Client: Which surface does this nanobody cover on its target, the ribonuclease P protein component from an Actinomycetota bacterium?

Target: MIGRLQRRSDFTRLTEEGTYVRFGGLWCRMIADSHLEQPQVGYAIGRSFGGAVQRNRMRRRLRVLLHTHADQLRPGLYLVGAQTSLLTASPADLGRAVDGLLHGITKHYE

Starting nanobody: QVQLVESGGGLVQAGGSLRLSCAASGITDSIDYMGWYRQAPGKERELVAGILLADDETYYADSVKGRFTISRDNAKNTVYLQMNSLKPEDTAVYYCAAELKDDAYTPYWGQGTQVTVSS

Here is the predicted structure of the unmutated complex.
């Protein structure tokens, strides 16, 4: 199961201390933490990405895609963002970008 | 307010099929996403399939791809989960969820419907 990143201090930690991974227009800052019960994920989709409806849609698409792969994420803090080039990404293209991002994330576990 | 009612669960032998339905009522014109989740005893609730209602974009967990299909009717207030080639590991309570256009963090949940797949 994937939880929601909630605490402002956790967002700050990720921005300042998180390990950076990128693939296909997606990026992630991450801090592994085996003391957490589950991965906690937040989404950094800023105003440069588009209007509020477009940003909410991208957050929802990313959240749903990550949930389909939830068993690949270890407990920890994760902040996921997207470049504007992904605004019109097809489901298949976005899925490939998420797969590549997860591959990069899981390499850091090893 | 949105209310969700699941139906179609039951007992089925491995290899069989079931079709779940979820009817949404209340303020349904604000719904942008509906999905099916499941929870087996002692396990966390997991996503099974989801659909974005604006353009019918669908998503599936790897464990069900090729076997399960999410769809909706023309009214777009009811979603279905067609479950084929069922396995004992598909045994769980299946929940329908809906999310509003402006609130992707607080889903509405149905009561759940039990699916039991016997070997």
């Amino acid at each position: 199961m994937i939880g929601r990143l909630q605490r402002r201090s956790d967002f700050t930690r990720l921005t300042e201390e998180g390990t950076y991974v990128r693939f296909g227009g997606l990026w992630c800052r991450m801090i592994a933490d085996s003391h957490l019960e589950q991965p906690q994920v937040g989404y950094a989709i800023g105003r440069s990405f588009g209007g509020a409806v477009q940003r909410n849609r991208m957050r929802r698409r990313l959240r749903v895609l990550l949930h389909t792969h939830a068993d690949q994420l270890r407990p920890g803090l994760y902040l996921v963002g997207a470049q504007t080039s992904l605004l019109t990404a097809s489901p298949a293209d976005l899925g490939r970008a998420v797969d590549g991002l997860l591959h990069g994330i899981t390499k850091h576990y090893e | 307010q949105v209310q969700l009612v699941e139906s179609g669960g039951g007992l089925v032998q491995a290899g069989g099929s079931l079709r779940l339905s979820c009817a949404a009522s209340g303020i349904t014109d604000s719904i942008d996403y509906m999905g099916w989740y499941r929870q087996a005893p002692g396990k966390e609730r997991e996503l099974v399939a989801g659909i974005l209602l604006a353009d019918d974009e669908t998503y599936y967990a790897d464990s069900v791809k090729g076997r399960f299909t999410i769809s909706r009717d023309n009214a777009k207030n009811t979603v279905y989960l067609q479950m084929n080639s069922l396995k004992p590991e598909d045994t769980a309570v299946y929940y329908c969820a809906a999310e509003l256009k402006d609130d992707a963090y607080t889903p509405y949940w149905g009561q759940g419907t039990q699916v039991t797949v016997s070997s």

Consultant: It covers a mostly helical face, where target R57, R60, R61 and R63 form a positive patch beside hydrophobic V64 and L65. All structures and outcomes here come from computer predictions, not measurements. Numbering is sequential along each chain rather than following an antibody scheme.

Client: What do D32E in CDR1 and E57R in CDR2 do?

Consultant: Predicted affinity is far lower than at the start, with no reliable binding pose. Binder D32 originally forms a salt bridge with target R60, and binder E57 with target R57 and R61. Placing arginine against arginines is the likelier problem, though the changes come together.

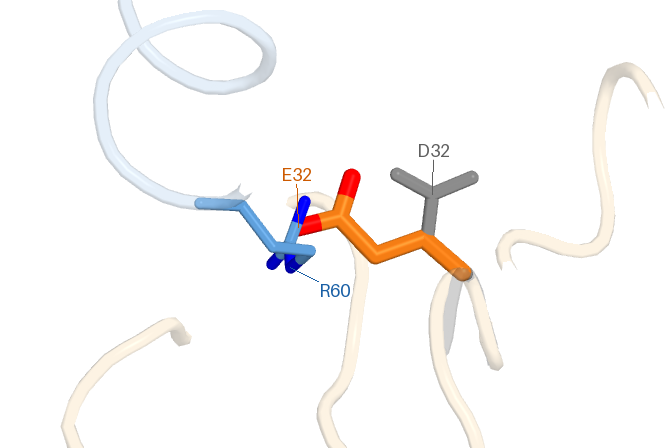
D32E overlaid on the earlier pose near target R60, with the old side chain gray, the new one orange and target residues blue. Each close-up shows one of several predicted models, with close polar atoms joined by dashes; the text counts only contacts that most of the models share.

Client: How about Y33S with Y59L?

Consultant: The pair is predicted to be very damaging. Binder Y33 rests against target R60 and V64, while binder Y59 hydrogen-bonds to target R61 and covers V64 and L65. Without both rings, the nanobody has no dependable placement.

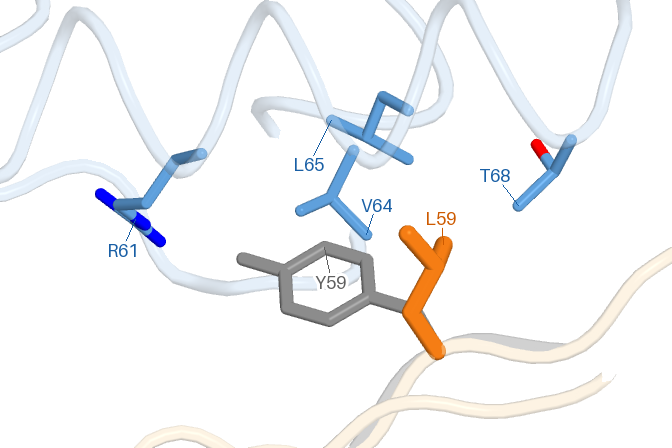
Y59L overlaid on the earlier pose, with target R61, V64, L65 and T68.

Client: And E57W with Y59V?

Consultant: By the model, this mutant is much less likely to bind, and its pose is uncertain. Tryptophan cannot replace the salt bridges to target R57 and R61, and valine may be too short to cover V64 and L65.

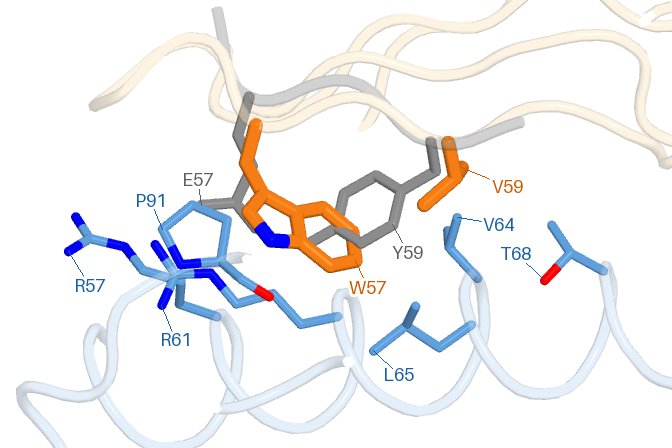
E57W and Y59V near target R57, R61, V64 and L65.

Client: What happens with Y33G, L52H and D55F?

Consultant: Predicted affinity drops sharply. Binder Y33 and L52 originally lie against target R60, and binder D55 pairs with target R57. Packing and charge change at once and no clear pose emerges, so the blame cannot be divided.

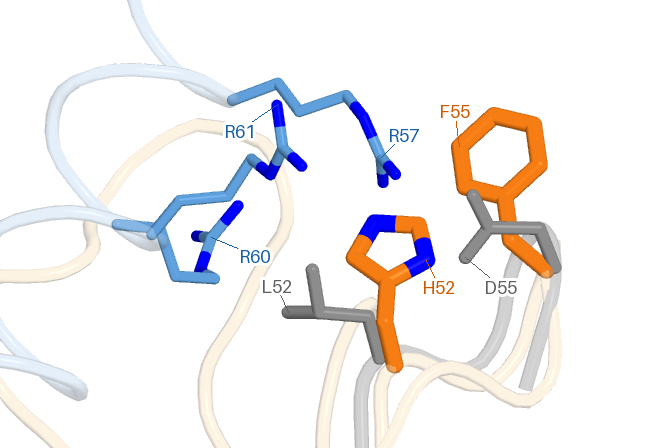
L52H and D55F overlaid on the earlier pose, with target R57, R60 and R61.

Client: What about Y33S alone?

Consultant: It is predicted to be very harmful, again leaving no trustworthy pose. Serine probably cannot span target R60 and V64 as the ring does. This change could by itself account for the result of Y33S with Y59L.

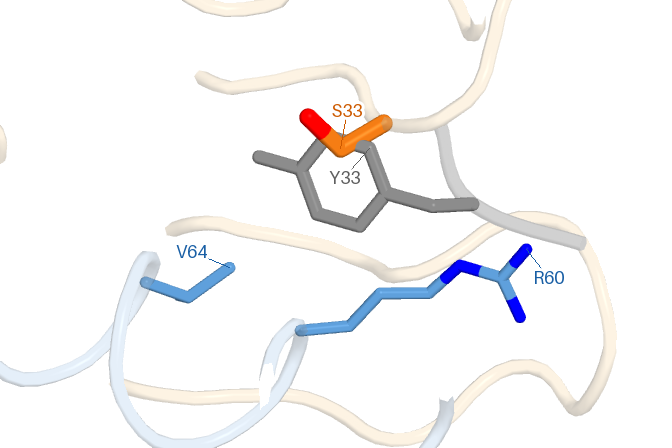
Y33S beside target R60 and V64.

Client: And Y33R with Y105T in CDR3?

Consultant: Binding is far less likely by the model, which finds no settled pose. Threonine removes the ring lying on target R4, while the new arginine may be repelled by target R60.

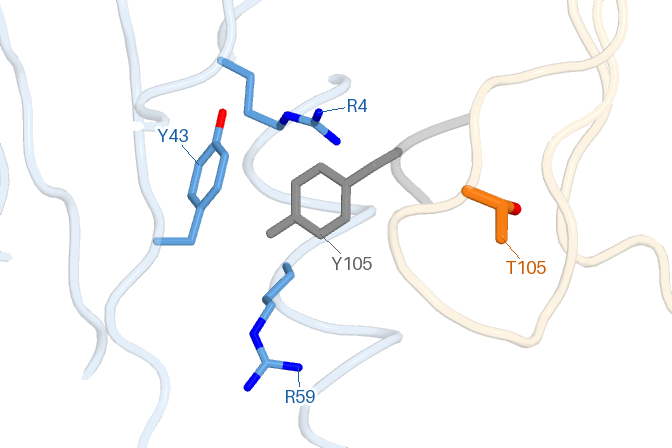
Y105T overlaid on the earlier pose, with target R4, Y43 and R59.

Client: How does Y105F fare?

Consultant: It is predicted to be tolerated, with no real gain, so the start remains the best design so far. Phenylalanine leans on target R4 as tyrosine does, suggesting that the hydroxyl adds little.

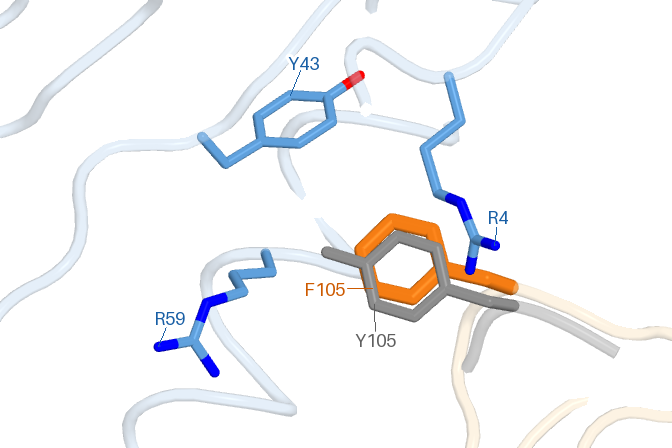
Y105F near target R4, Y43 and R59.

Client: What about D32E with Y105D?

Consultant: Predicted affinity is higher, and this becomes the best design so far. Binder E32 keeps the salt bridge to target R60, though not the packing. Binder D105 still touches target R4 and adds a salt bridge to it. That new charge pair plausibly helps, but neither change is tested alone.

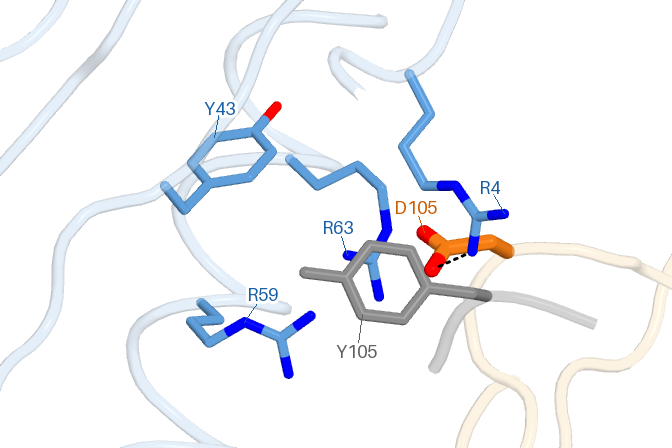
Y105D among target R4, Y43, R59 and R63.

Client: What does adding E99D in CDR3 do?

Consultant: It is predicted to be harmful and is not kept. The shorter acid still bridges target R60 and R63. Binder K101 gains a backbone hydrogen bond to R60, but binder Y33 loses its packing there, which may outweigh the gain.

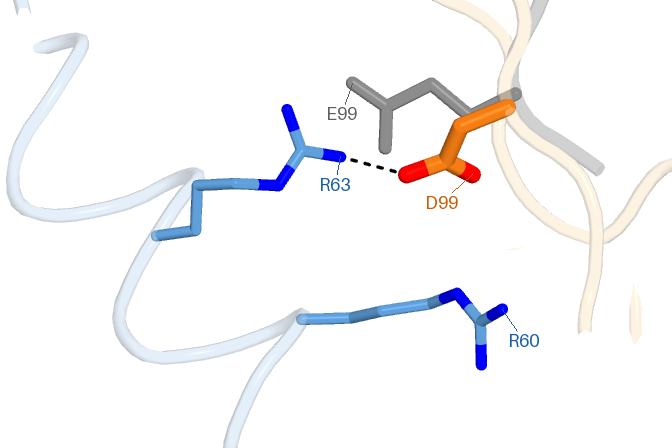
E99D with target R60 and R63.

Client: And D55E, Y59L and E99D together?

Consultant: The combination is predicted to be advantageous, so all three join the best design so far. The longer binder E55 reaches target R61 as well as R57, packing and pairing with both. Binder L59 gives up the hydrogen bond to R61 but still covers target V64 and L65, and binder D99 keeps its bridges while settling against target R60. Binder E32 and E57 each lose a salt bridge. Since E99D alone is unfavorable, its companions seem either to outweigh it or to alter its effect.

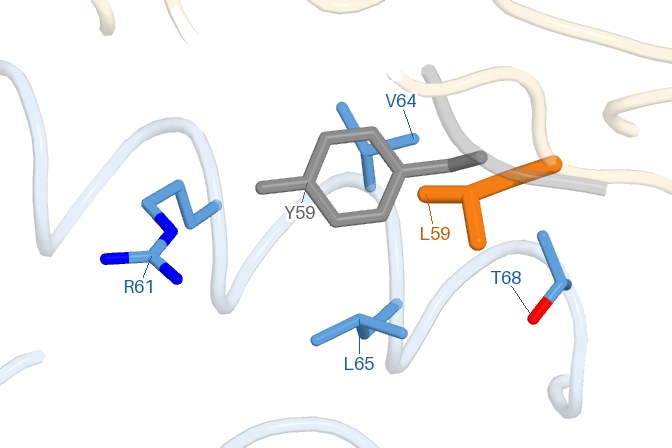
Y59L beside target R61, V64, L65 and T68.

Client: How about A54P, L59I and D102T?

Consultant: Predicted affinity is much lower, with no credible pose. Binder A54 and D102 only graze target R57 and N56, respectively, whereas binder L59 sits on V64 and L65. Proline might distort CDR2, or isoleucine's branching might fit poorly, but the cause is unresolved.

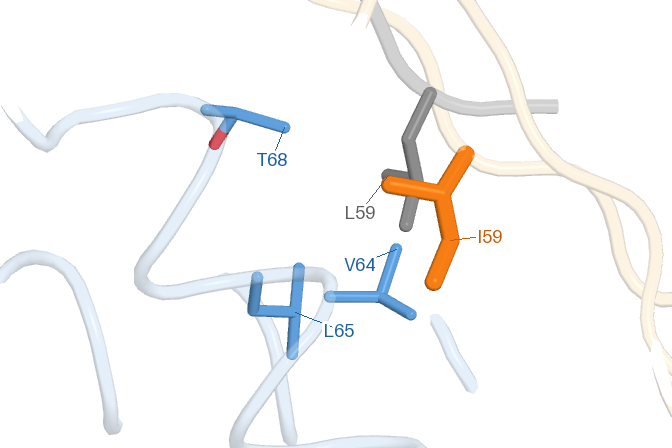
L59I near target V64, L65 and T68.

Client: What does L52F in CDR2 do?

Consultant: It is predicted to be very damaging. The ring keeps leucine's contacts with target R60 and R61 and adds V64, and binder E32 gains salt bridges. However, binder E55 stops packing against R61, and binder K101 loses its backbone bond to R60. Crowding is possible, but the contacts do not explain so large a drop.

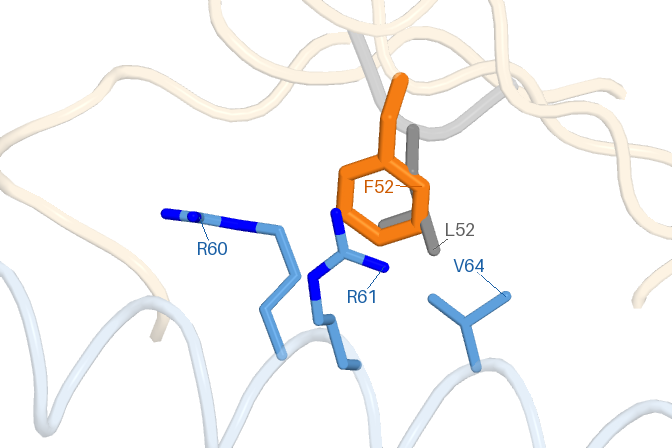
L52F with target R60, R61 and V64.

Client: And P107L in CDR3?

Consultant: This change is predicted to be helpful and enters the best design so far. Proline has no steady target contact, and leucine only brushes target R63. Meanwhile, binder A104 gains a backbone hydrogen bond to target N56, and binder D62 no longer sits near the like charge of target D71. The benefit may be indirect, with the loop freer to adjust without proline.

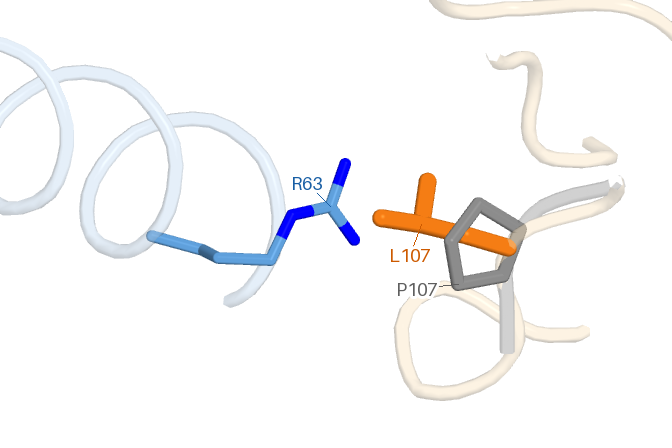
P107L near target R63.

Client: What about E57F with D105N?

Consultant: The model makes this mutant far less likely to bind and cannot place it reliably. In the best design so far, binder E57 touches target P91, and binder D105 now pairs with target R59. Removing both acids probably weakens attraction to this positive face.

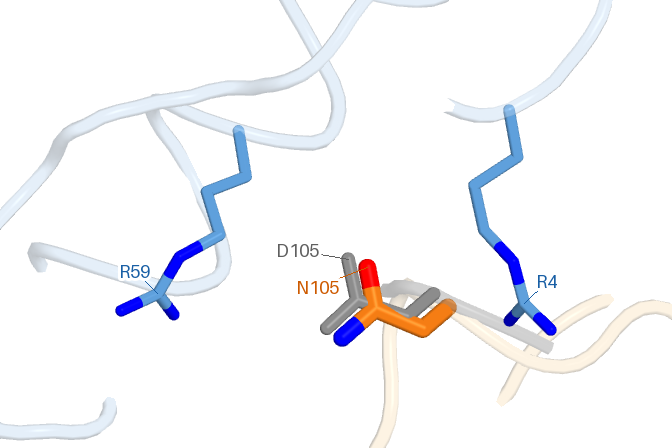
D105N with target R4 and R59.

Client: How do Y33F and D99E fare?

Consultant: Predicted affinity is lower, so neither is kept. Binder F33 holds target V64 but loses R60, while binder E99 retains aspartate's contacts. Binder D102 and A104 also lose their backbone bonds to target N56. Either change could be responsible.

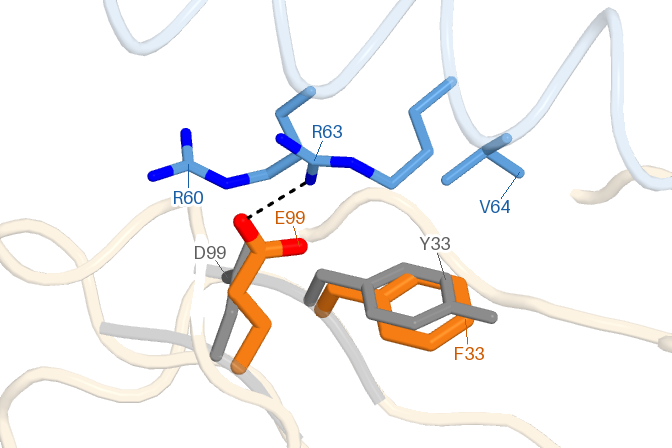
D99E and Y33F with target R60, R63 and V64.

Client: And L59N?

Consultant: It is predicted to be very harmful. Asparagine touches target V64 but loses L65, and binder E55 lets go of target R61, although binder E57 picks it up. A polar amide seems a poor match for this hydrophobic patch.

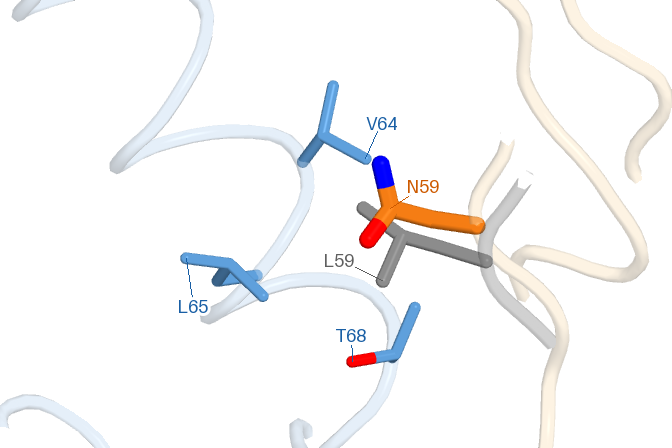
L59N beside target V64, L65 and T68.

Client: Which design is best overall?

Consultant: The one carrying D32E, D55E, Y59L, E99D, Y105D and P107L. Its predicted affinity is far higher than the starting nanobody's, and its interface is confidently modelled.

Final nanobody: QVQLVESGGGLVQAGGSLRLSCAASGITDSIEYMGWYRQAPGKERELVAGILLAEDETLYADSVKGRFTISRDNAKNTVYLQMNSLKPEDTAVYYCAADLKDDADTLYWGQGTQVTVSS

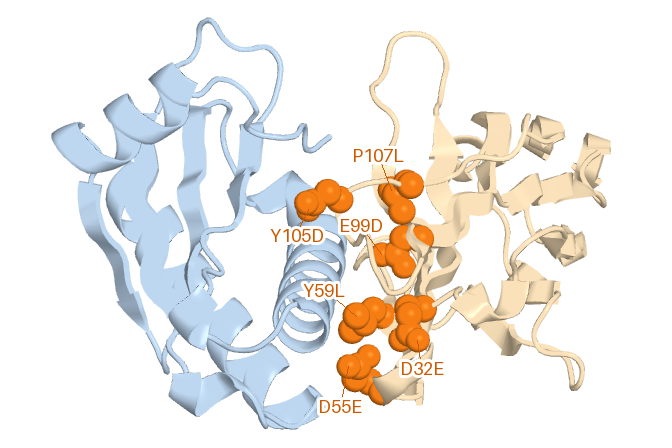
The final complex, with the target pale blue, the binder pale orange and side chains that differ from the start as orange spheres.

Client: So what does this target want from a binder?

Consultant: The predictions favor acids facing its arginines: binder E55 against target R57 and R61, binder D99 against target R60 and R63, and binder D105 near target R59 or R4. These changes earn their places in combinations, so their separate shares are uncertain.

For packing, the predictions favor tyrosine at binder position 33 across target R60 and V64, leucine at binder position 52 against target R60 and R61, and a hydrophobic side chain such as leucine at binder position 59 that reaches both target V64 and L65. In CDR3 they favor leucine over proline at 107, with the loop's backbone hydrogen-bonding to target N56, R60 and R63.

In the binder, they argue against a small residue at 33, a bulky ring at 52 or a polar amide at 59 and, less certainly, against replacing the acids at 55, 57 and 105 with neutral or positive side chains.